User: What surface does this 94-residue minibinder cover on its target, a bacterial ferredoxin?

Target: MAIDKVWRDDDINTCVACKICQSFAPRVFKVFDKMIVMPGVDYDKYENEIREAVESCPTGIIKIEHK

Starting binder: SNEFERYLRLIEKRMKIVAAKIARKKGLSLSQVEPEIIVWVDKKGEKWALVILFYFDNNGKAIRLMVVKKPASTFSERDAEEIMRRLDEVARRN

Reply: Three binder strands and a loop lie across the target's D10 to N13 loop, the stretch from V16 to F24, and P58 and T59. The structures and binding changes alike are computed from modelled interfaces, not measured. Each trial is compared with the working design, the best so far.

User: If the binder carried E34->Q + I38->T, would its binding get stronger?

Reply: No, it is predicted to weaken greatly, with no reliable bound structure. On the first strand, E34 pairs with target K19, and I38 rests against target V16 and C18. Losing either the charge or the nonpolar contact could be responsible.

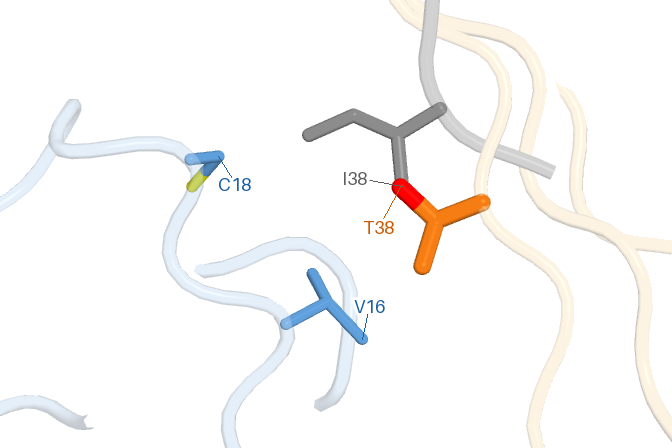
Binder I38->T, with the old side chain gray, the new one orange, and target V16 and C18 blue. Here and below, any dashes link polar atoms that lie close in one sampled model; the text goes by what most predictions agree on, which may be fewer bonds.

User: Is binding lower or higher after L50->M + V67->N?

Reply: Higher, by prediction. On the second strand, L50 touches target C18, I20 and P58, whereas flexible M50 meets target S56 and P58. On the third, V67 only grazes target I20, while N67 hydrogen-bonds to the backbone of target E55. Either substitution may help, and both enter the working design.

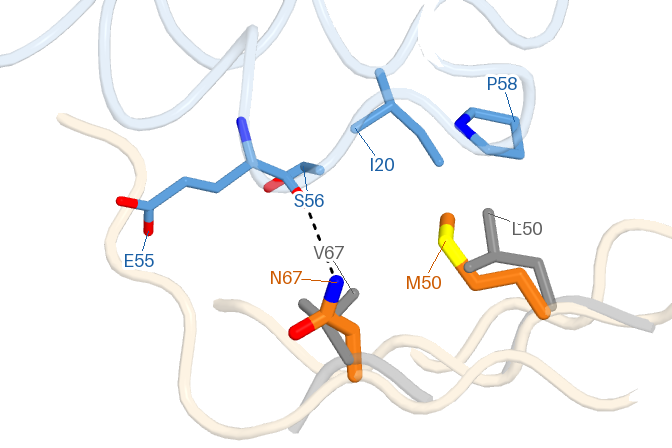
Binder L50->M + V67->N near target I20, E55, S56 and P58, with the old binder overlaid on the new pose.

User: Suppose R64->L is introduced. What happens to binding?

Reply: It is expected to weaken sharply. In the working design, third-strand R64 touches target F24, forms salt bridges with target E52 and E55, and hydrogen-bonds to the target's S56 and E52 backbone. Leucine cannot make those polar links, which may be why the variant has no dependable placement.

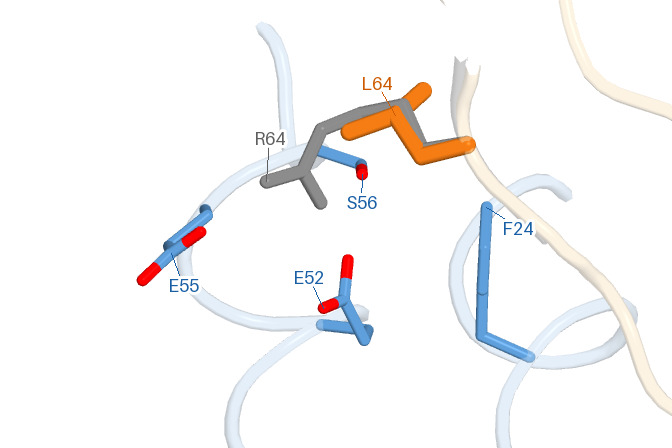
Binder R64->L, overlaid on the earlier pose, with target F24, E52, E55 and S56.

User: Does M50->D + F56->Q compromise recognition of the target?

Reply: Yes, predicted recognition suffers. Binder D50 keeps target P58 but loses S56, and second-strand Q56 mostly gives up phenylalanine's contact with target S23. Reduced packing probably outweighs the contacts that binder W40 and K43 gain with target N13.

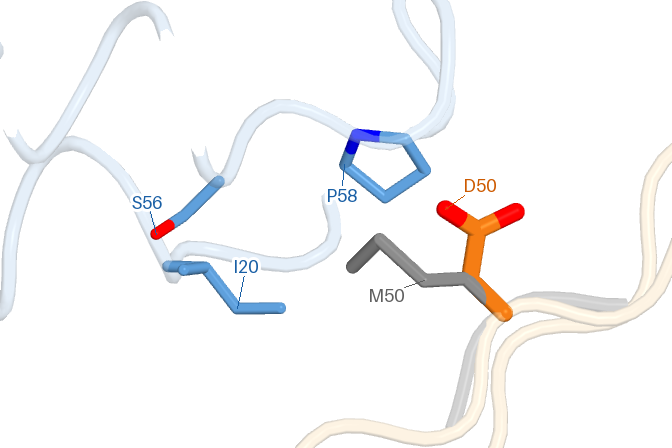
Binder M50->D beside target I20, S56 and P58.

User: Could E36->M give the binder a tighter hold?

Reply: Yes, a tighter hold is predicted. First-strand E36 has no lasting partner on the target, whereas M36 lies against target I20. A nonpolar side chain plausibly suits that hydrophobic neighbor better than a carboxylate does. M36 joins the working design.

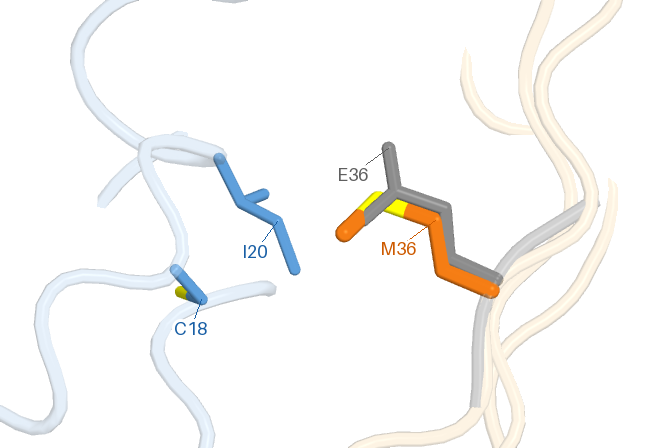
Binder E36->M beside target C18 and I20.

User: If the binder carried D42->R + R64->Q, would it bind more strongly?

Reply: No, computed binding falls steeply, and no trustworthy complex emerges. First-strand D42 only brushes target N13. The likelier cause is that neutral glutamine cannot replace arginine's salt bridges to target E52 and E55, though this trial cannot separate the substitutions.

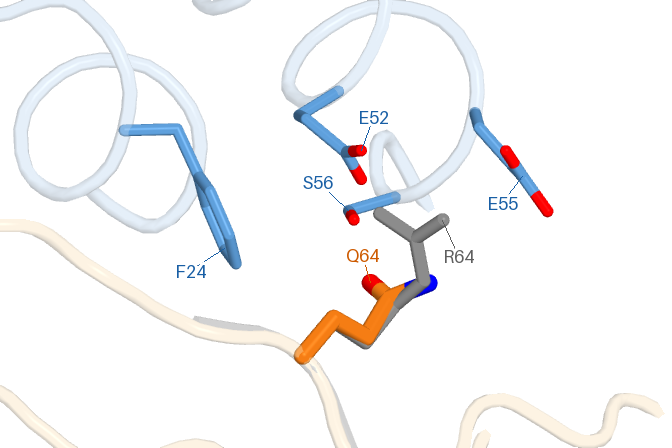
Binder R64->Q, overlaid on the earlier pose, with target F24, E52, E55 and S56.

User: Is binding lower or higher with R64->H + N67->K?

Reply: Lower, in the model. Binder H64 touches target F24 and hydrogen-bonds to target E52, but lacks arginine's salt bridges. Binder K67 trades asparagine's backbone bond for salt bridges to target E52 and E55. Supplying the charge from this position apparently does not make up for the losses.

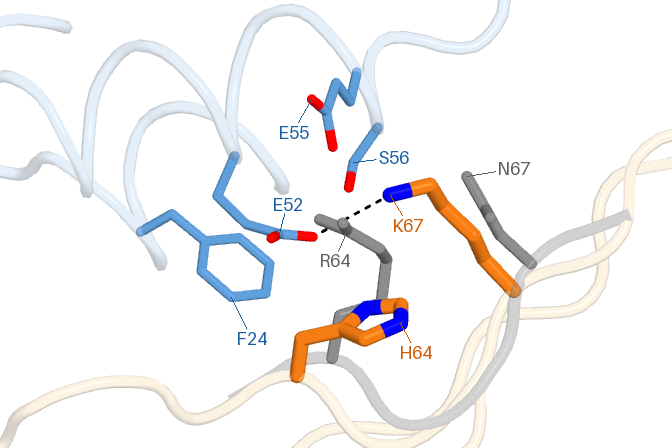
Binder R64->H + N67->K beside target F24, E52, E55 and S56.

User: Suppose the binder takes V39->T + M50->Y. How does binding respond?

Reply: It is predicted to improve. Like methionine, binder Y50 contacts target P58, but it also hydrogen-bonds to the backbone of target S56. Binder I38 loses contact with target P58, and binder K43 with target N13. First-strand position 39 has no consistent target contact before or after, so tyrosine is the plausible contributor, though it is not tested alone. Both substitutions are kept.

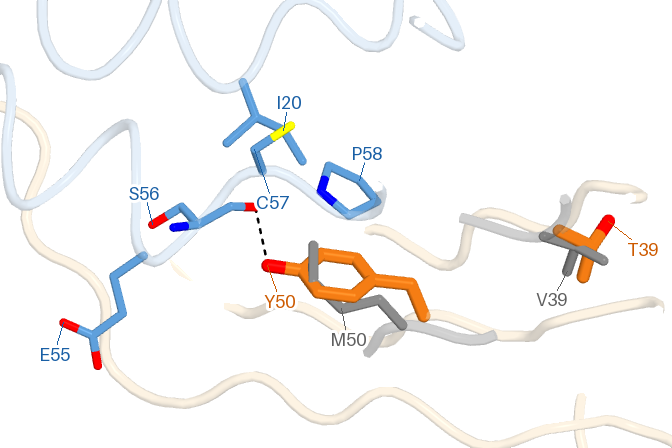
Binder V39->T + M50->Y with target I20, E55, S56, C57 and P58.

User: Does I52->E + I63->H compromise recognition?

Reply: Yes, modelled recognition is poorer. Second-strand position 52 exchanges packing against target I20 for a hydrogen bond to target S56, and binder R64 loses its salt bridge to target E55. Third-strand position 63 only skims target F24 either way. An added acid may be unwelcome between a hydrophobic patch and an acidic helix.

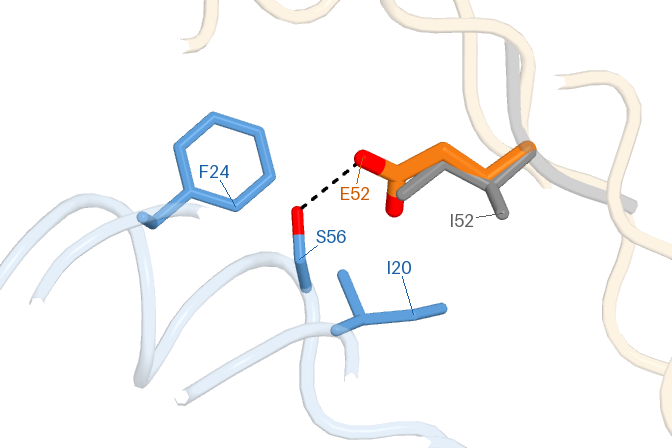
Binder I52->E beside target I20, F24 and S56.

User: Could I38->V tighten the hold?

Reply: No, the predicted hold stays similar. The shorter side chain touches target P58 instead of C18, seemingly an even exchange of nonpolar contacts. The working design keeps I38.

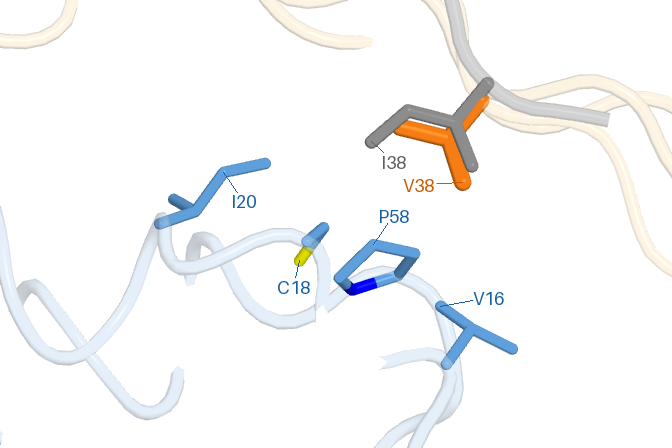
Binder I38->V among target V16, C18, I20 and P58.

User: With M36->R + F56->L, would binding get stronger?

Reply: No, it is expected to stay about the same. Binder R36 swaps packing against target I20 for a hydrogen bond to the target's C18 backbone, while binder L56 largely loses target S23. Binder W40 gains a hydrogen bond to target N13, and binder K69 loses one to target P58. These changes may cancel, and neither substitution is kept.

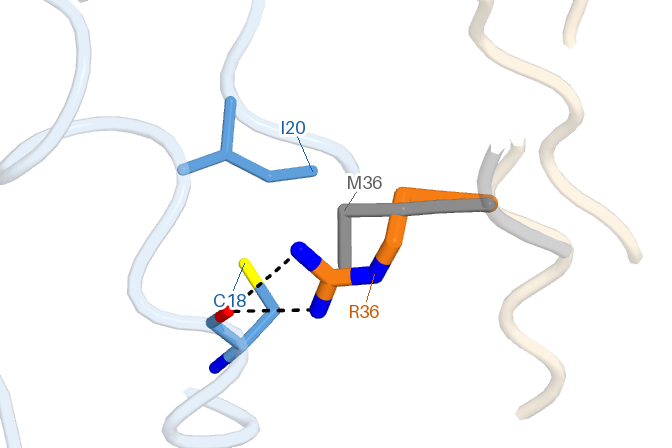
Binder M36->R beside target C18 and I20.

User: Is binding lower or higher after A62->T + R64->Y?

Reply: Much lower, by prediction. Third-strand T62 keeps alanine's contact with target F24 and adds a bond to the target's S23 backbone. Binder Y64 retains only target F24, and binder N67 loses its bond to target E55. Losing these links to the acidic helix probably dominates, although threonine may contribute.

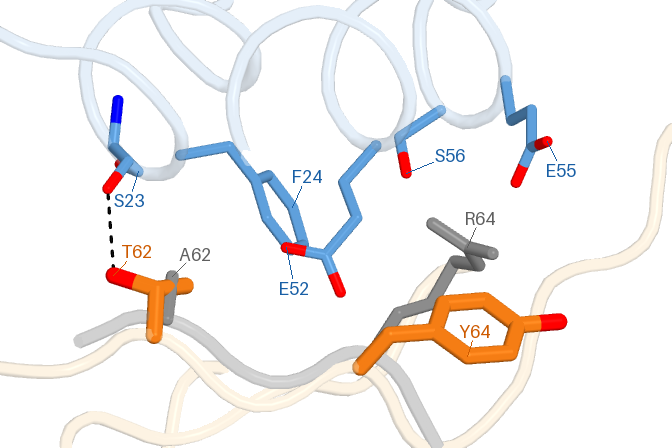
Binder A62->T + R64->Y with target S23, F24, E52, E55 and S56.

User: Suppose K43->Y + A62->W is introduced. What happens?

Reply: Predicted binding weakens greatly. In the binder's loop, K43 hydrogen-bonds to the backbones of target D10 and D11. Tyrosine keeps only the first bond, while lying along target D11 to T14. Bulky binder W62 reaches target S23, which binder F54 and F56 both lose, suggesting crowding. Either substitution could be costly.

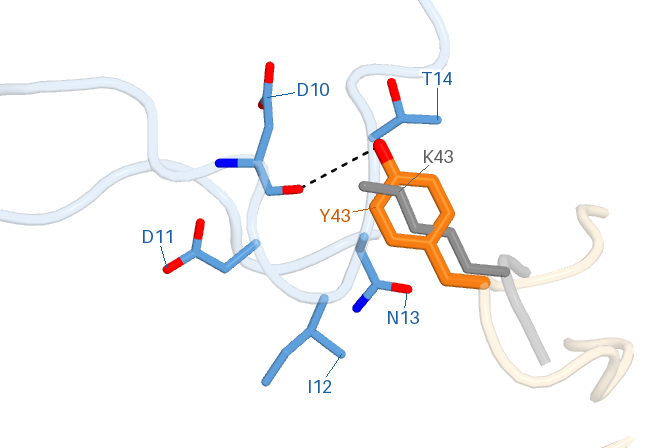
Binder K43->Y beside target D10 to T14.

User: Does K43->Y + K69->W compromise recognition?

Reply: Yes, severely, in the model. Here binder Y43 loses both of lysine's backbone bonds and hardly reaches target I12 and N13. Third-strand W69 preserves the hydrogen bond to the target's P58 backbone and adds packing there. That points toward position 43, though both substitutions remove a positive charge.

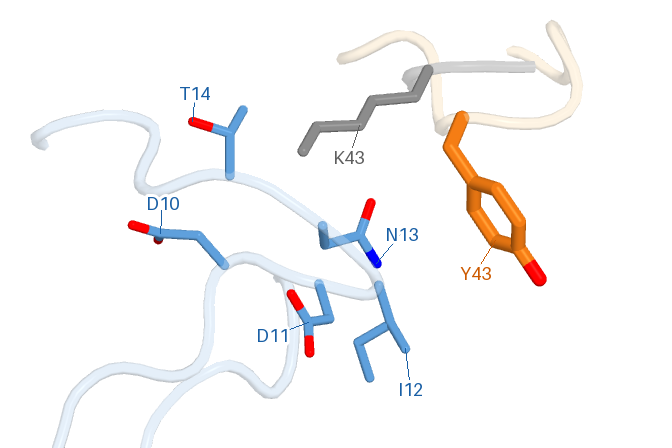
Binder K43->Y with target D10, D11, I12, N13 and T14.

User: Could A62->K give a tighter hold?

Reply: No, a far looser hold is predicted. Lysine keeps target F24 and adds a hydrogen bond to target S23, but binder F54 loses both residues and binder F56 loses target S23. Alanine's small size probably leaves room for those rings to reach the helix.

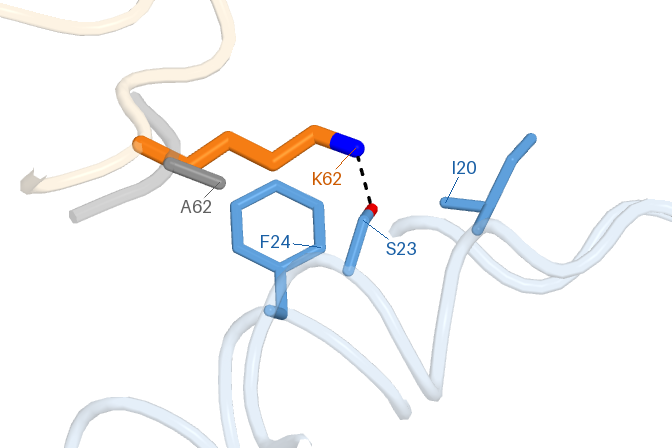
Binder A62->K beside target I20, S23 and F24.

User: If the binder carried F56->M + R64->D, would binding strengthen?

Reply: No, it is predicted to weaken drastically, with no credible bound arrangement. Aspartate puts a negative charge where arginine pairs with target E52 and E55, so repulsion is likely. Removing the binder's F56 ring from target S23 may add to the cost.

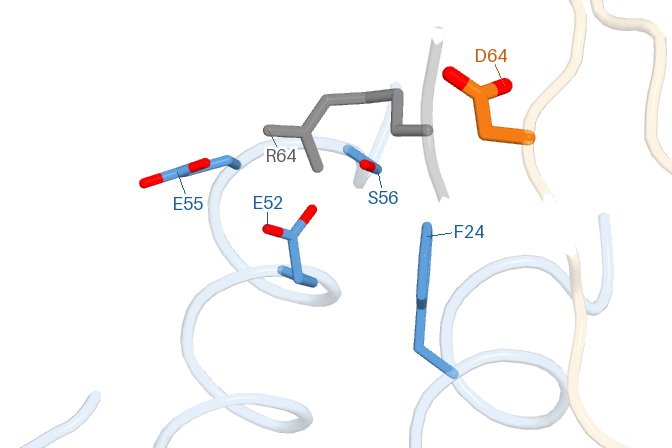
Binder R64->D with target F24, E52, E55 and S56.

User: Is binding lower or higher following K43->E + A62->S?

Reply: Lower, as computed. Binder E43 cannot donate lysine's hydrogen bonds to the target's D10 and D11 backbones, and that acidic loop may repel it. Binder S62 keeps target F24 and adds a bond to the target's S23 backbone, which apparently does not compensate.

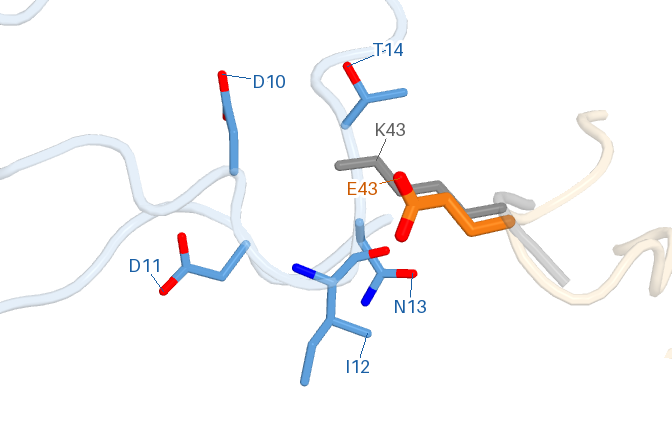
Binder K43->E beside target D10 to T14.

User: Suppose W40->M + N67->H goes in. What becomes of binding?

Reply: It is expected to drop steeply, and the binder's placement becomes uncertain. First-strand W40 spans target V16, P58 and T59, an area methionine probably cannot cover. Histidine may also disrupt the bond from binder N67 to the target's E55 backbone, so the cause remains open.

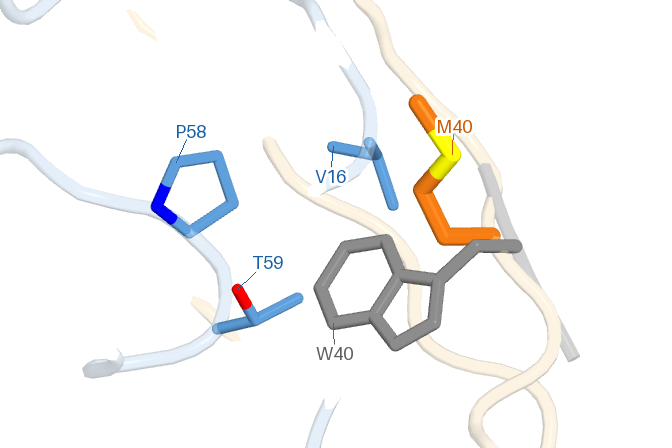
Binder W40->M, overlaid on the earlier pose, with target V16, P58 and T59.

User: Does R64->F compromise recognition?

Reply: Yes, predicted recognition declines. Phenylalanine still meets target F24 but gives up arginine's links to target E52, E55 and S56. Packing alone seems insufficient at this position.

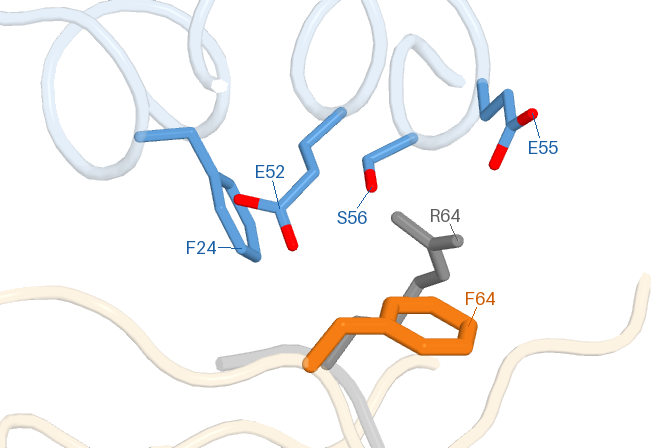
Binder R64->F beside target F24, E52, E55 and S56.

User: Which design comes out best overall?

Reply: The working design with E36->M + V39->T + L50->Y + V67->N, which is predicted to bind far better than the start and has a confidently modelled interface.

Its sequence: SNEFERYLRLIEKRMKIVAAKIARKKGLSLSQVEPMIITWVDKKGEKWAYVILFYFDNNGKAIRLMNVKKPASTFSERDAEEIMRRLDEVARRN

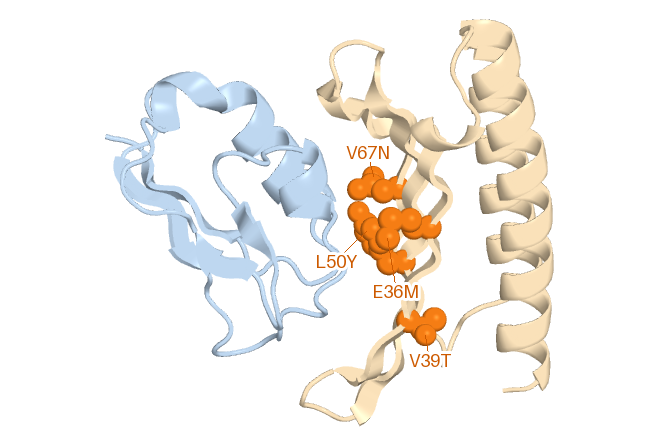
The whole final complex, with the target pale blue, the binder pale orange, and side chains that differ from the start as orange spheres.

User: What does this target want from a binder?

Reply: The predictions favor a nonpolar center flanked by hydrogen-bond donors and positive charges. In the center, binder M36, I38 and I52 cover target C18 and I20, with valine tolerated at 38. Binder W40 and Y50 set their rings against target P58, and the tyrosine also bonds to the target's S56 backbone. Binder F54 and F56 cover the target's S23 and F24 patch, apparently helped by a small alanine at binder position 62.

Around that center, binder R64 engages target E52, E55 and S56, and every variant replacing it fares worse. Binder K43, N67 and K69 bond to the target backbone at D10 and D11, at E55, and at P58, respectively.

The predictions argue against replacing binder R64 or putting a large residue at 62. On the less direct evidence of paired substitutions, they also disfavor losing binder K43 or W40, or placing acids at binder positions 43, 50 and 52. A new hydrogen bond appears most useful when the surrounding packing and salt bridges survive.